Q: A phenylalanine sits among small and nonpolar neighbours at this site on the target, a putative glyoxalase family protein. The binder is a helical minibinder of 69 residues.

Target: MIQGIDHIQLAMPRGEEPRARAFYGGLLGLREVPKPPELAKRGGLWFELADGRALHLGVEEPFLPAKKAHPGFRATELEALGARLHGADCVVTWDSSVPGVRRFHSADPFGNRLEFQEQTAGR

Starting binder: SLLKRKKEFLKYARKEIKKHPDSEEAKKLEKALKKLDEYLKKNGEKDEKKVEEYADEAYILLYRFLKKN

Structure prediction before any mutation:
Amino acid sequence: MIQGIDHIQLAMPRGEEPRARAFYGGLLGLREVPKPPELAKRGGLWFELADGRALHLGVEEPFLPAKKAHPGFRATELEALGARLHGADCVVTWDSSVPGVRRFHSADPFGNRLEFQEQTAGR
Amino acid sequence: SLLKRKKEFLKYARKEIKKHPDSEEAKKLEKALKKLDEYLKKNGEKDEKKVEEYADEAYILLYRFLKKN
Repeated sequence: MIQGIDHIQLAMPRGEEPRARAFYGGLLGLREVPKPPELAKRGGLWFELADGRALHLGVEEPFLPAKKAHPGFRATELEALGARLHGADCVVTWDSSVPGVRRFHSADPFGNRLEFQEQTAGR
Repeated sequence: SLLKRKKEFLKYARKEIKKHPDSEEAKKLEKALKKLDEYLKKNGEKDEKKVEEYADEAYILLYRFLKKN
């Protein structure tokens, strides 16, 4: 019986760990965690979210980002996060179409679409 | 800890700079890393908001530096 999401996997190009680390570990502030040694040979990176769930970036060749599919992250201080991403020349597109939800879309350095949202108190 | 993660970031960023040390972005990034490092040596992590202000500049500059690579 499904109980929830354990992790999300995104794809990344071979050899782009420095840019992925700078974006997800630096700009997004996620904690990098070591991969099991056997999987580390494949490249890619693992990160931990604040709730203990994981984000995996796996090497895919050829690499092509999905046009529509993306993870939606729950986040706090969205304006500060958006300002940081904007200052790094990342896309920040705010969306107010869902009542009670503050959110914006961005993309990682590879073109993977990302969504960040903060729900208002009281739902 | 916050201090441990910022020290790991400093080490990582300086390792990346060594690959392209003479670019204008490398010079800007090195200045931002020096500011963060000196702030942490003097003040530690007791003012987390201030630590994050220094770190934010360095994160932005590292990302920009790597994009030009």

What are the comparisons based on?

A: The structures and every effect on binding come from computation, not experiment. Each design is made from the best so far, called the reference, and compared with it.

Q: On the binder's first helix, Y12 hydrogen-bonds to the backbone of target P18 and rests against R21. Is it correct that Y12F is predicted to outperform the starting binder?

A: Correct, by a wide margin, and it becomes the reference. F12 gives up the hydrogen bond but lies against target P18, R21 and A22. Without the hydroxyl, the ring probably settles better onto this largely nonpolar surface.

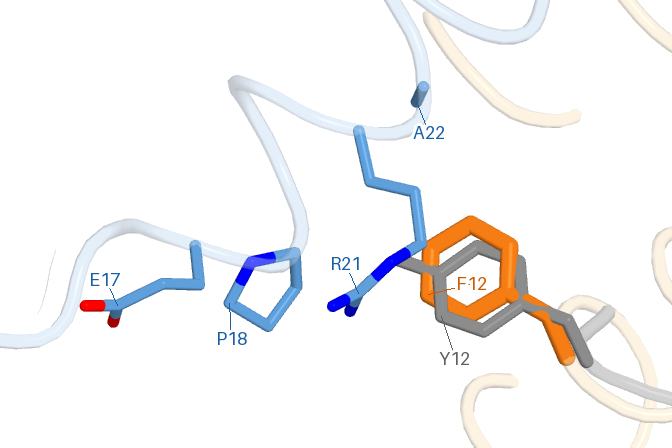
Y12F beside target E17, P18, R21 and A22, with the old side chain gray, the new one orange and target residues blue. Only one of the repeated predictions is pictured each time, with dashes for its possible hydrogen bonds; the description keeps to bonds found in a majority of the models.

Q: With F12 against those residues, would F12H help or hurt the modelled interaction?

A: Hurt, so F12 stays. H12 keeps only target R21, suggesting that a smaller, more polar ring covers P18 and A22 poorly.

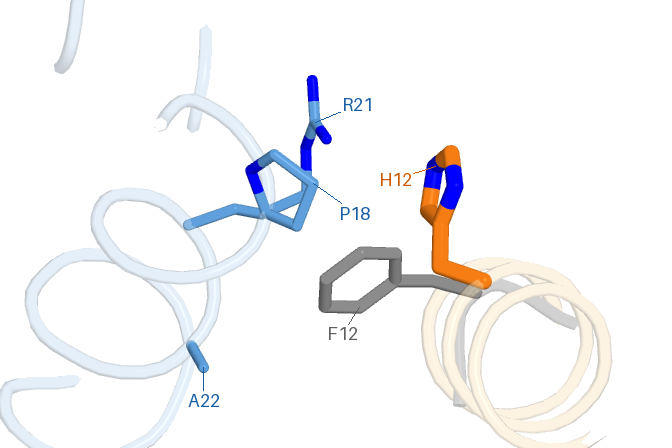
F12H beside target P18, R21 and A22.

Q: On the binder's third helix, Y59 touches target G26 and L27. Would Y59A be expected to raise or lower binding?

A: Raise it, most likely, and the change is kept. A59 touches the same residues, so contacts alone don't explain the gain. Perhaps a methyl group fits more easily where the helices come close.

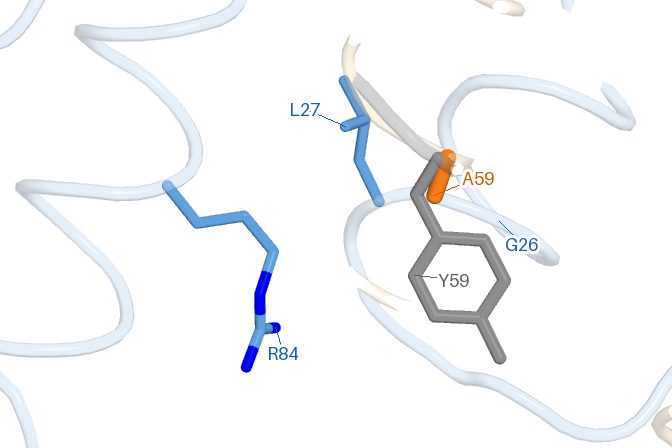
Y59A near target G26, L27 and R84.

Q: Further along that helix, R64 hydrogen-bonds to the backbone of target G87, touches A88 and forms a salt bridge with D89. True or false: with R64K, predicted binding falls below the reference.

A: False; it is about the same, and R64 stays. Lysine keeps the G87 and A88 contacts without the salt bridge, which therefore seems to add little.

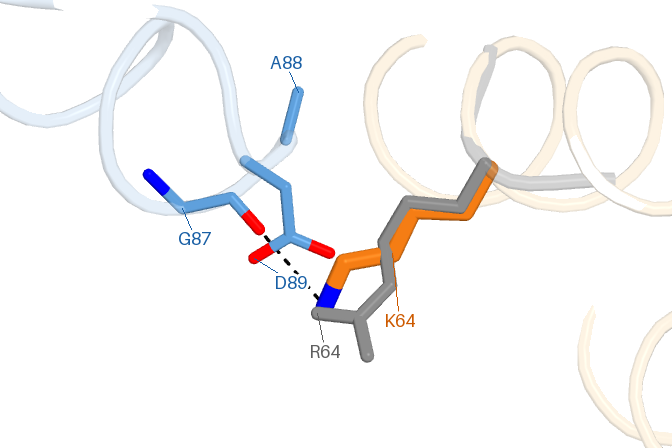
R64K near target G87, A88 and D89.

Q: Binder F12 still covers target P18, R21 and A22. Does going back with F12Y reduce predicted affinity?

A: Yes, sharply, so F12 remains. Tyrosine regains the hydrogen bond to P18 but loses the packing against P18 and A22. That bond apparently cannot repay the cost of accommodating a hydroxyl here.

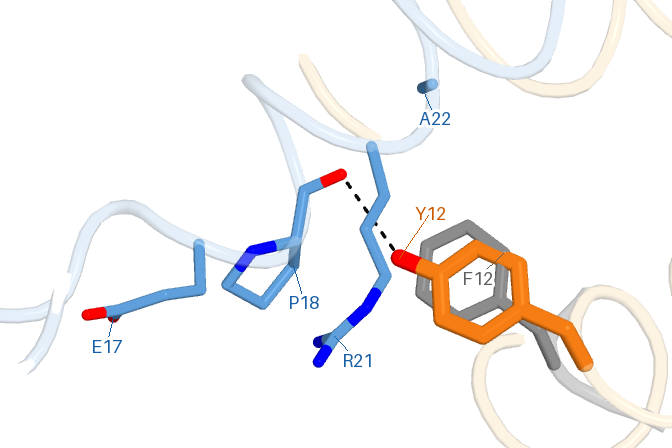
F12Y beside target E17, P18, R21 and A22.

Q: A helical turn away, binder E16 leans on target P18. Is E16A predicted to bind worse than the reference?

A: Yes, it is worse, and E16 stays. Alanine makes no lasting contact with the target. Glutamate's carbon chain probably supplies the reach to the proline ring, since even charged residues can contribute packing.

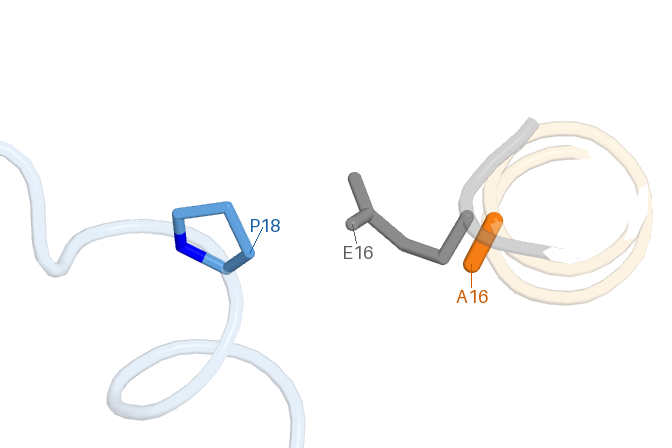
E16A beside target P18.

Q: L62, on the binder's third helix, sits against target A22. Is it correct that L62E outperforms the reference in predicted binding?

A: Incorrect; it falls far short and is dropped. E62 only grazes A22. The likely cost is lost nonpolar packing, along with a charge placed beside a methyl group that cannot compensate for it.

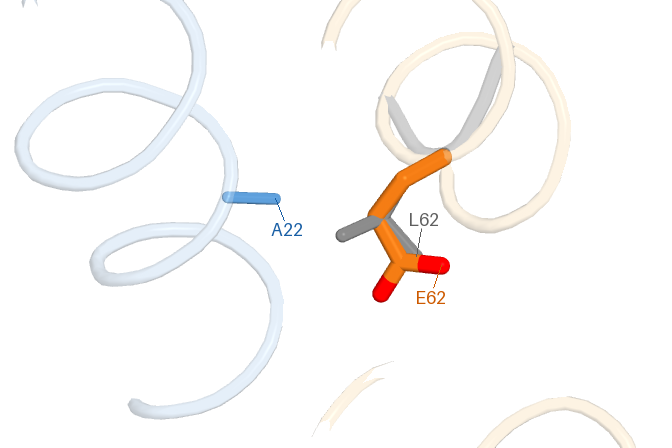
L62E beside target A22.

Q: Near the end of that helix, K67 hydrogen-bonds to the backbone of target D89. Would K67M help or hurt?

A: Help, according to the prediction, and it joins Y12F and Y59A in the reference. M67 trades the hydrogen bond for contact with target R19 and P109. Its flexible, nonpolar chain plausibly suits the proline ring and the arginine's carbon stem.

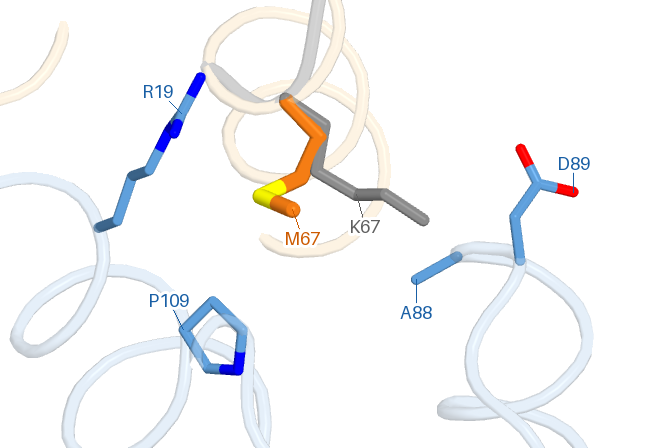
K67M near target R19, A88, D89 and P109.

Q: Binder Y63, also on the third helix, nestles among target A22, F23, L27, C90 and P109. Would Y63T be expected to raise or lower binding?

A: Lower it greatly, so Y63 stays. T63 touches only target L27 and A88. Elsewhere, binder I60 gains target G87, while binder M67 loses target R19. Threonine seems too short to fill this hydrophobic pocket.

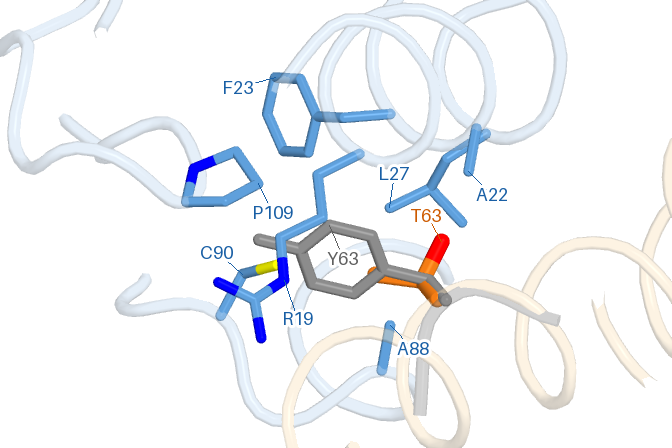
Y63T among target A22, F23, L27, A88, C90 and P109.

Q: E38, on the binder's second helix, has no persistent contact with the target. True or false: with E38K, the binder is predicted to bind less well.

A: False; it does about as well, and the reference stands. K38 doesn't engage the target either, which probably explains why reversing the charge matters so little.

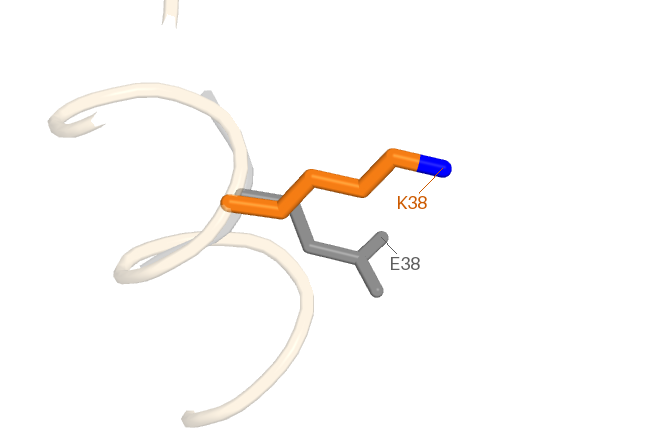
E38K, with no target residue close enough to draw.

Q: Binder R64 still meets target G87, A88 and D89. With M67 now present, does R64K reduce predicted affinity?

A: No, it leaves it about level, and R64 is retained. Lysine again keeps G87 and A88 while losing the salt bridge, and binder L66 picks up target P18. The bridge looks dispensable in this setting too.

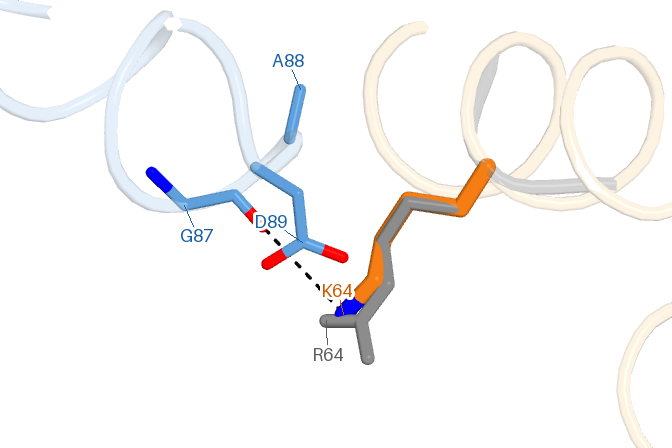
R64K alongside target G87, A88 and D89.

Q: D56, on the binder's third helix, lies against target R84 and forms a salt bridge with it. Is D56A worse in computed binding?

A: No, it is roughly equivalent, so the reference holds. A56 still touches R84. The charge pair may gain little over leaving both groups in water.

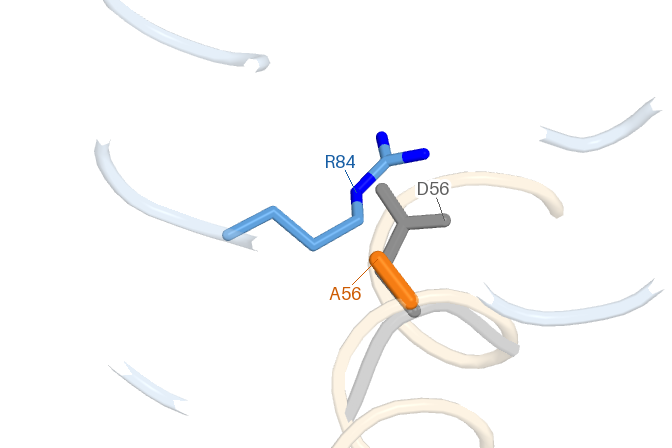
D56A beside target R84.

Q: Returning to binder R64 and its partners G87, A88 and D89, is it correct that R64Q is predicted to outperform the reference?

A: Incorrect; they are on par, and R64 stays. Q64 keeps the G87 hydrogen bond and the A88 contact, and hydrogen-bonds to D89. A long hydrogen-bond donor appears sufficient, charged or not.

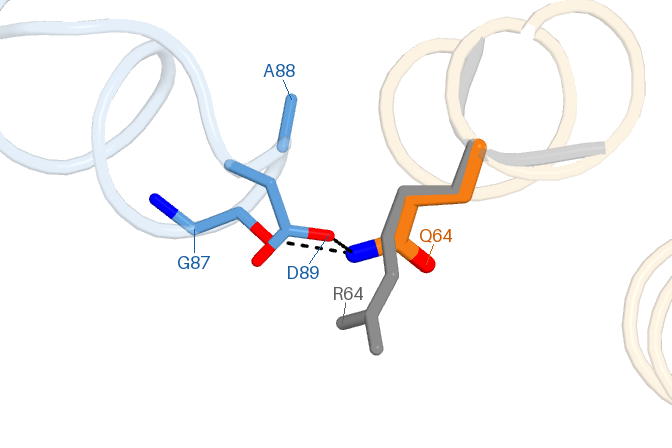
R64Q near target G87, A88 and D89.

Q: Binder Y63 occupies the pocket of target A22, F23, L27, C90 and P109. Would Y63W help or hurt?

A: Hurt, with a large predicted loss, so it is dropped. W63 keeps those contacts and adds packing and a backbone hydrogen bond with target A88. However, binder F12 loses target A22, and binder R64 loses A88. The bulkier ring may disturb the fit around it.

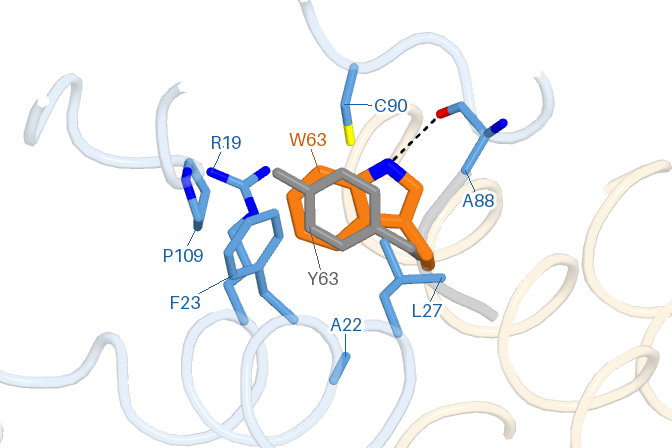
Y63W among target A22, F23, L27, A88, C90 and P109.

Q: Given binder D56's salt bridge to target R84, would D56Q be expected to raise or lower binding?

A: Neither, most likely, and D56 remains. Glutamine rests against R84 without the bridge, as alanine does, again suggesting that the charge is optional.

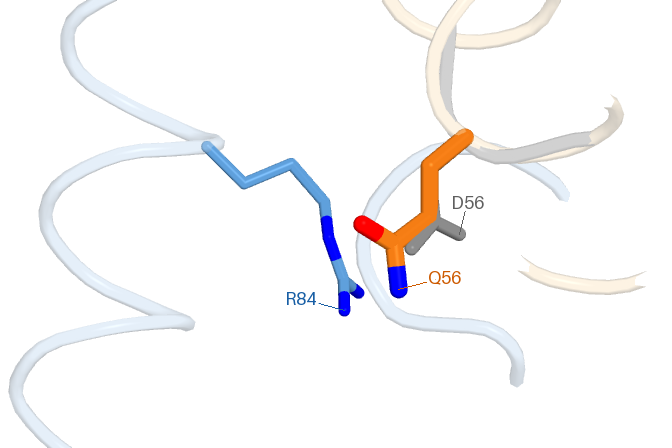
D56Q beside target R84.

Q: I60, on the binder's third helix, touches target R84 and A88. True or false: with I60V, modelled binding no longer matches the reference.

A: False; it is comparable, and I60 stays. V60 keeps A88 and exchanges R84 for target L27, while binder L66 gains target P18. Either branched, nonpolar side chain seems to fit.

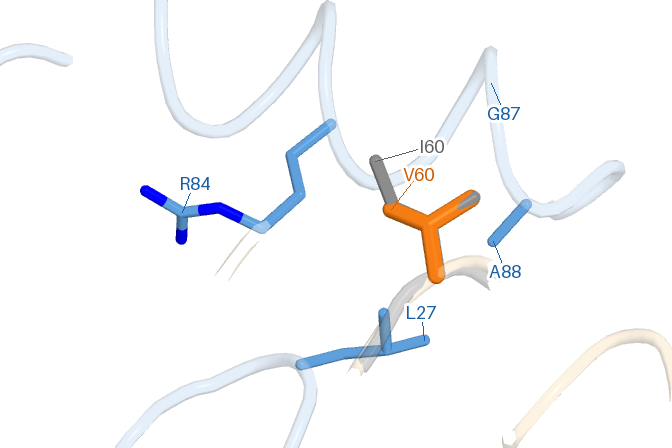
I60V near target L27, R84, G87 and A88.

Q: On the binder's first helix, R5 lies against target R31. Does R5W reduce predicted affinity?

A: Yes, it does, so R5 is kept. W5 also touches R31, and the contacts leave the loss unexplained.

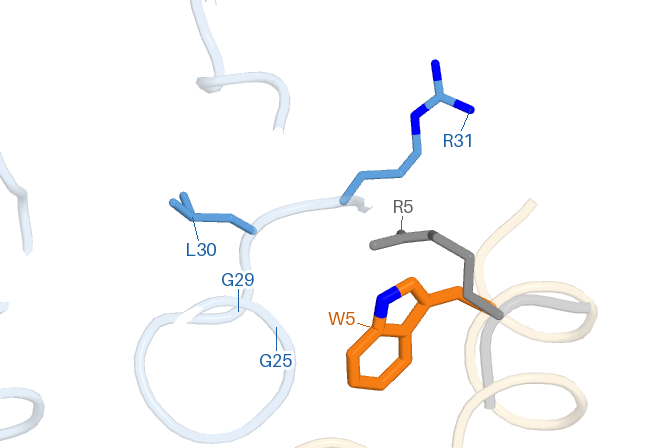
R5W near target G25, G29, L30 and R31.

Q: Which design comes out best overall?

A: The one carrying Y12F, Y59A and K67M, predicted to bind far better than the start, with a confidently modelled interface: SLLKRKKEFLKFARKEIKKHPDSEEAKKLEKALKKLDEYLKKNGEKDEKKVEEYADEAAILLYRFLMKN

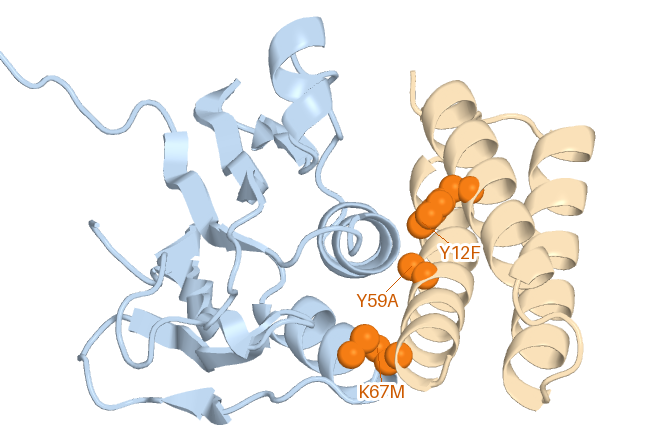
The final complex, with the target pale blue, the binder pale orange and side chains that differ from the start as orange spheres.

Q: What does this target want from a binder?

A: The predictions favor closely fitted, mostly nonpolar packing from the binder's first and third helices. Its core is tyrosine at 63 in the pocket by target F23, phenylalanine at 12 over target P18, R21 and A22, and leucine at 62 against A22. Around that core, they favor a small alanine at 59, methionine at 67 reaching target R19 and P109, and keeping the long side chains of binder E16 and R5.

There is more freedom elsewhere in the binder. Position 60 accepts isoleucine or valine, 64 accepts the long hydrogen-bond donors tried, and the salt bridges at 56 and 64 each appear optional. The predictions disfavor tyrosine or histidine at 12, glutamate at 62, alanine at 16, tryptophan at 5, and either shrinking 63 to threonine or enlarging it to tryptophan. At this site, they favor a good fit over an extra hydrogen bond.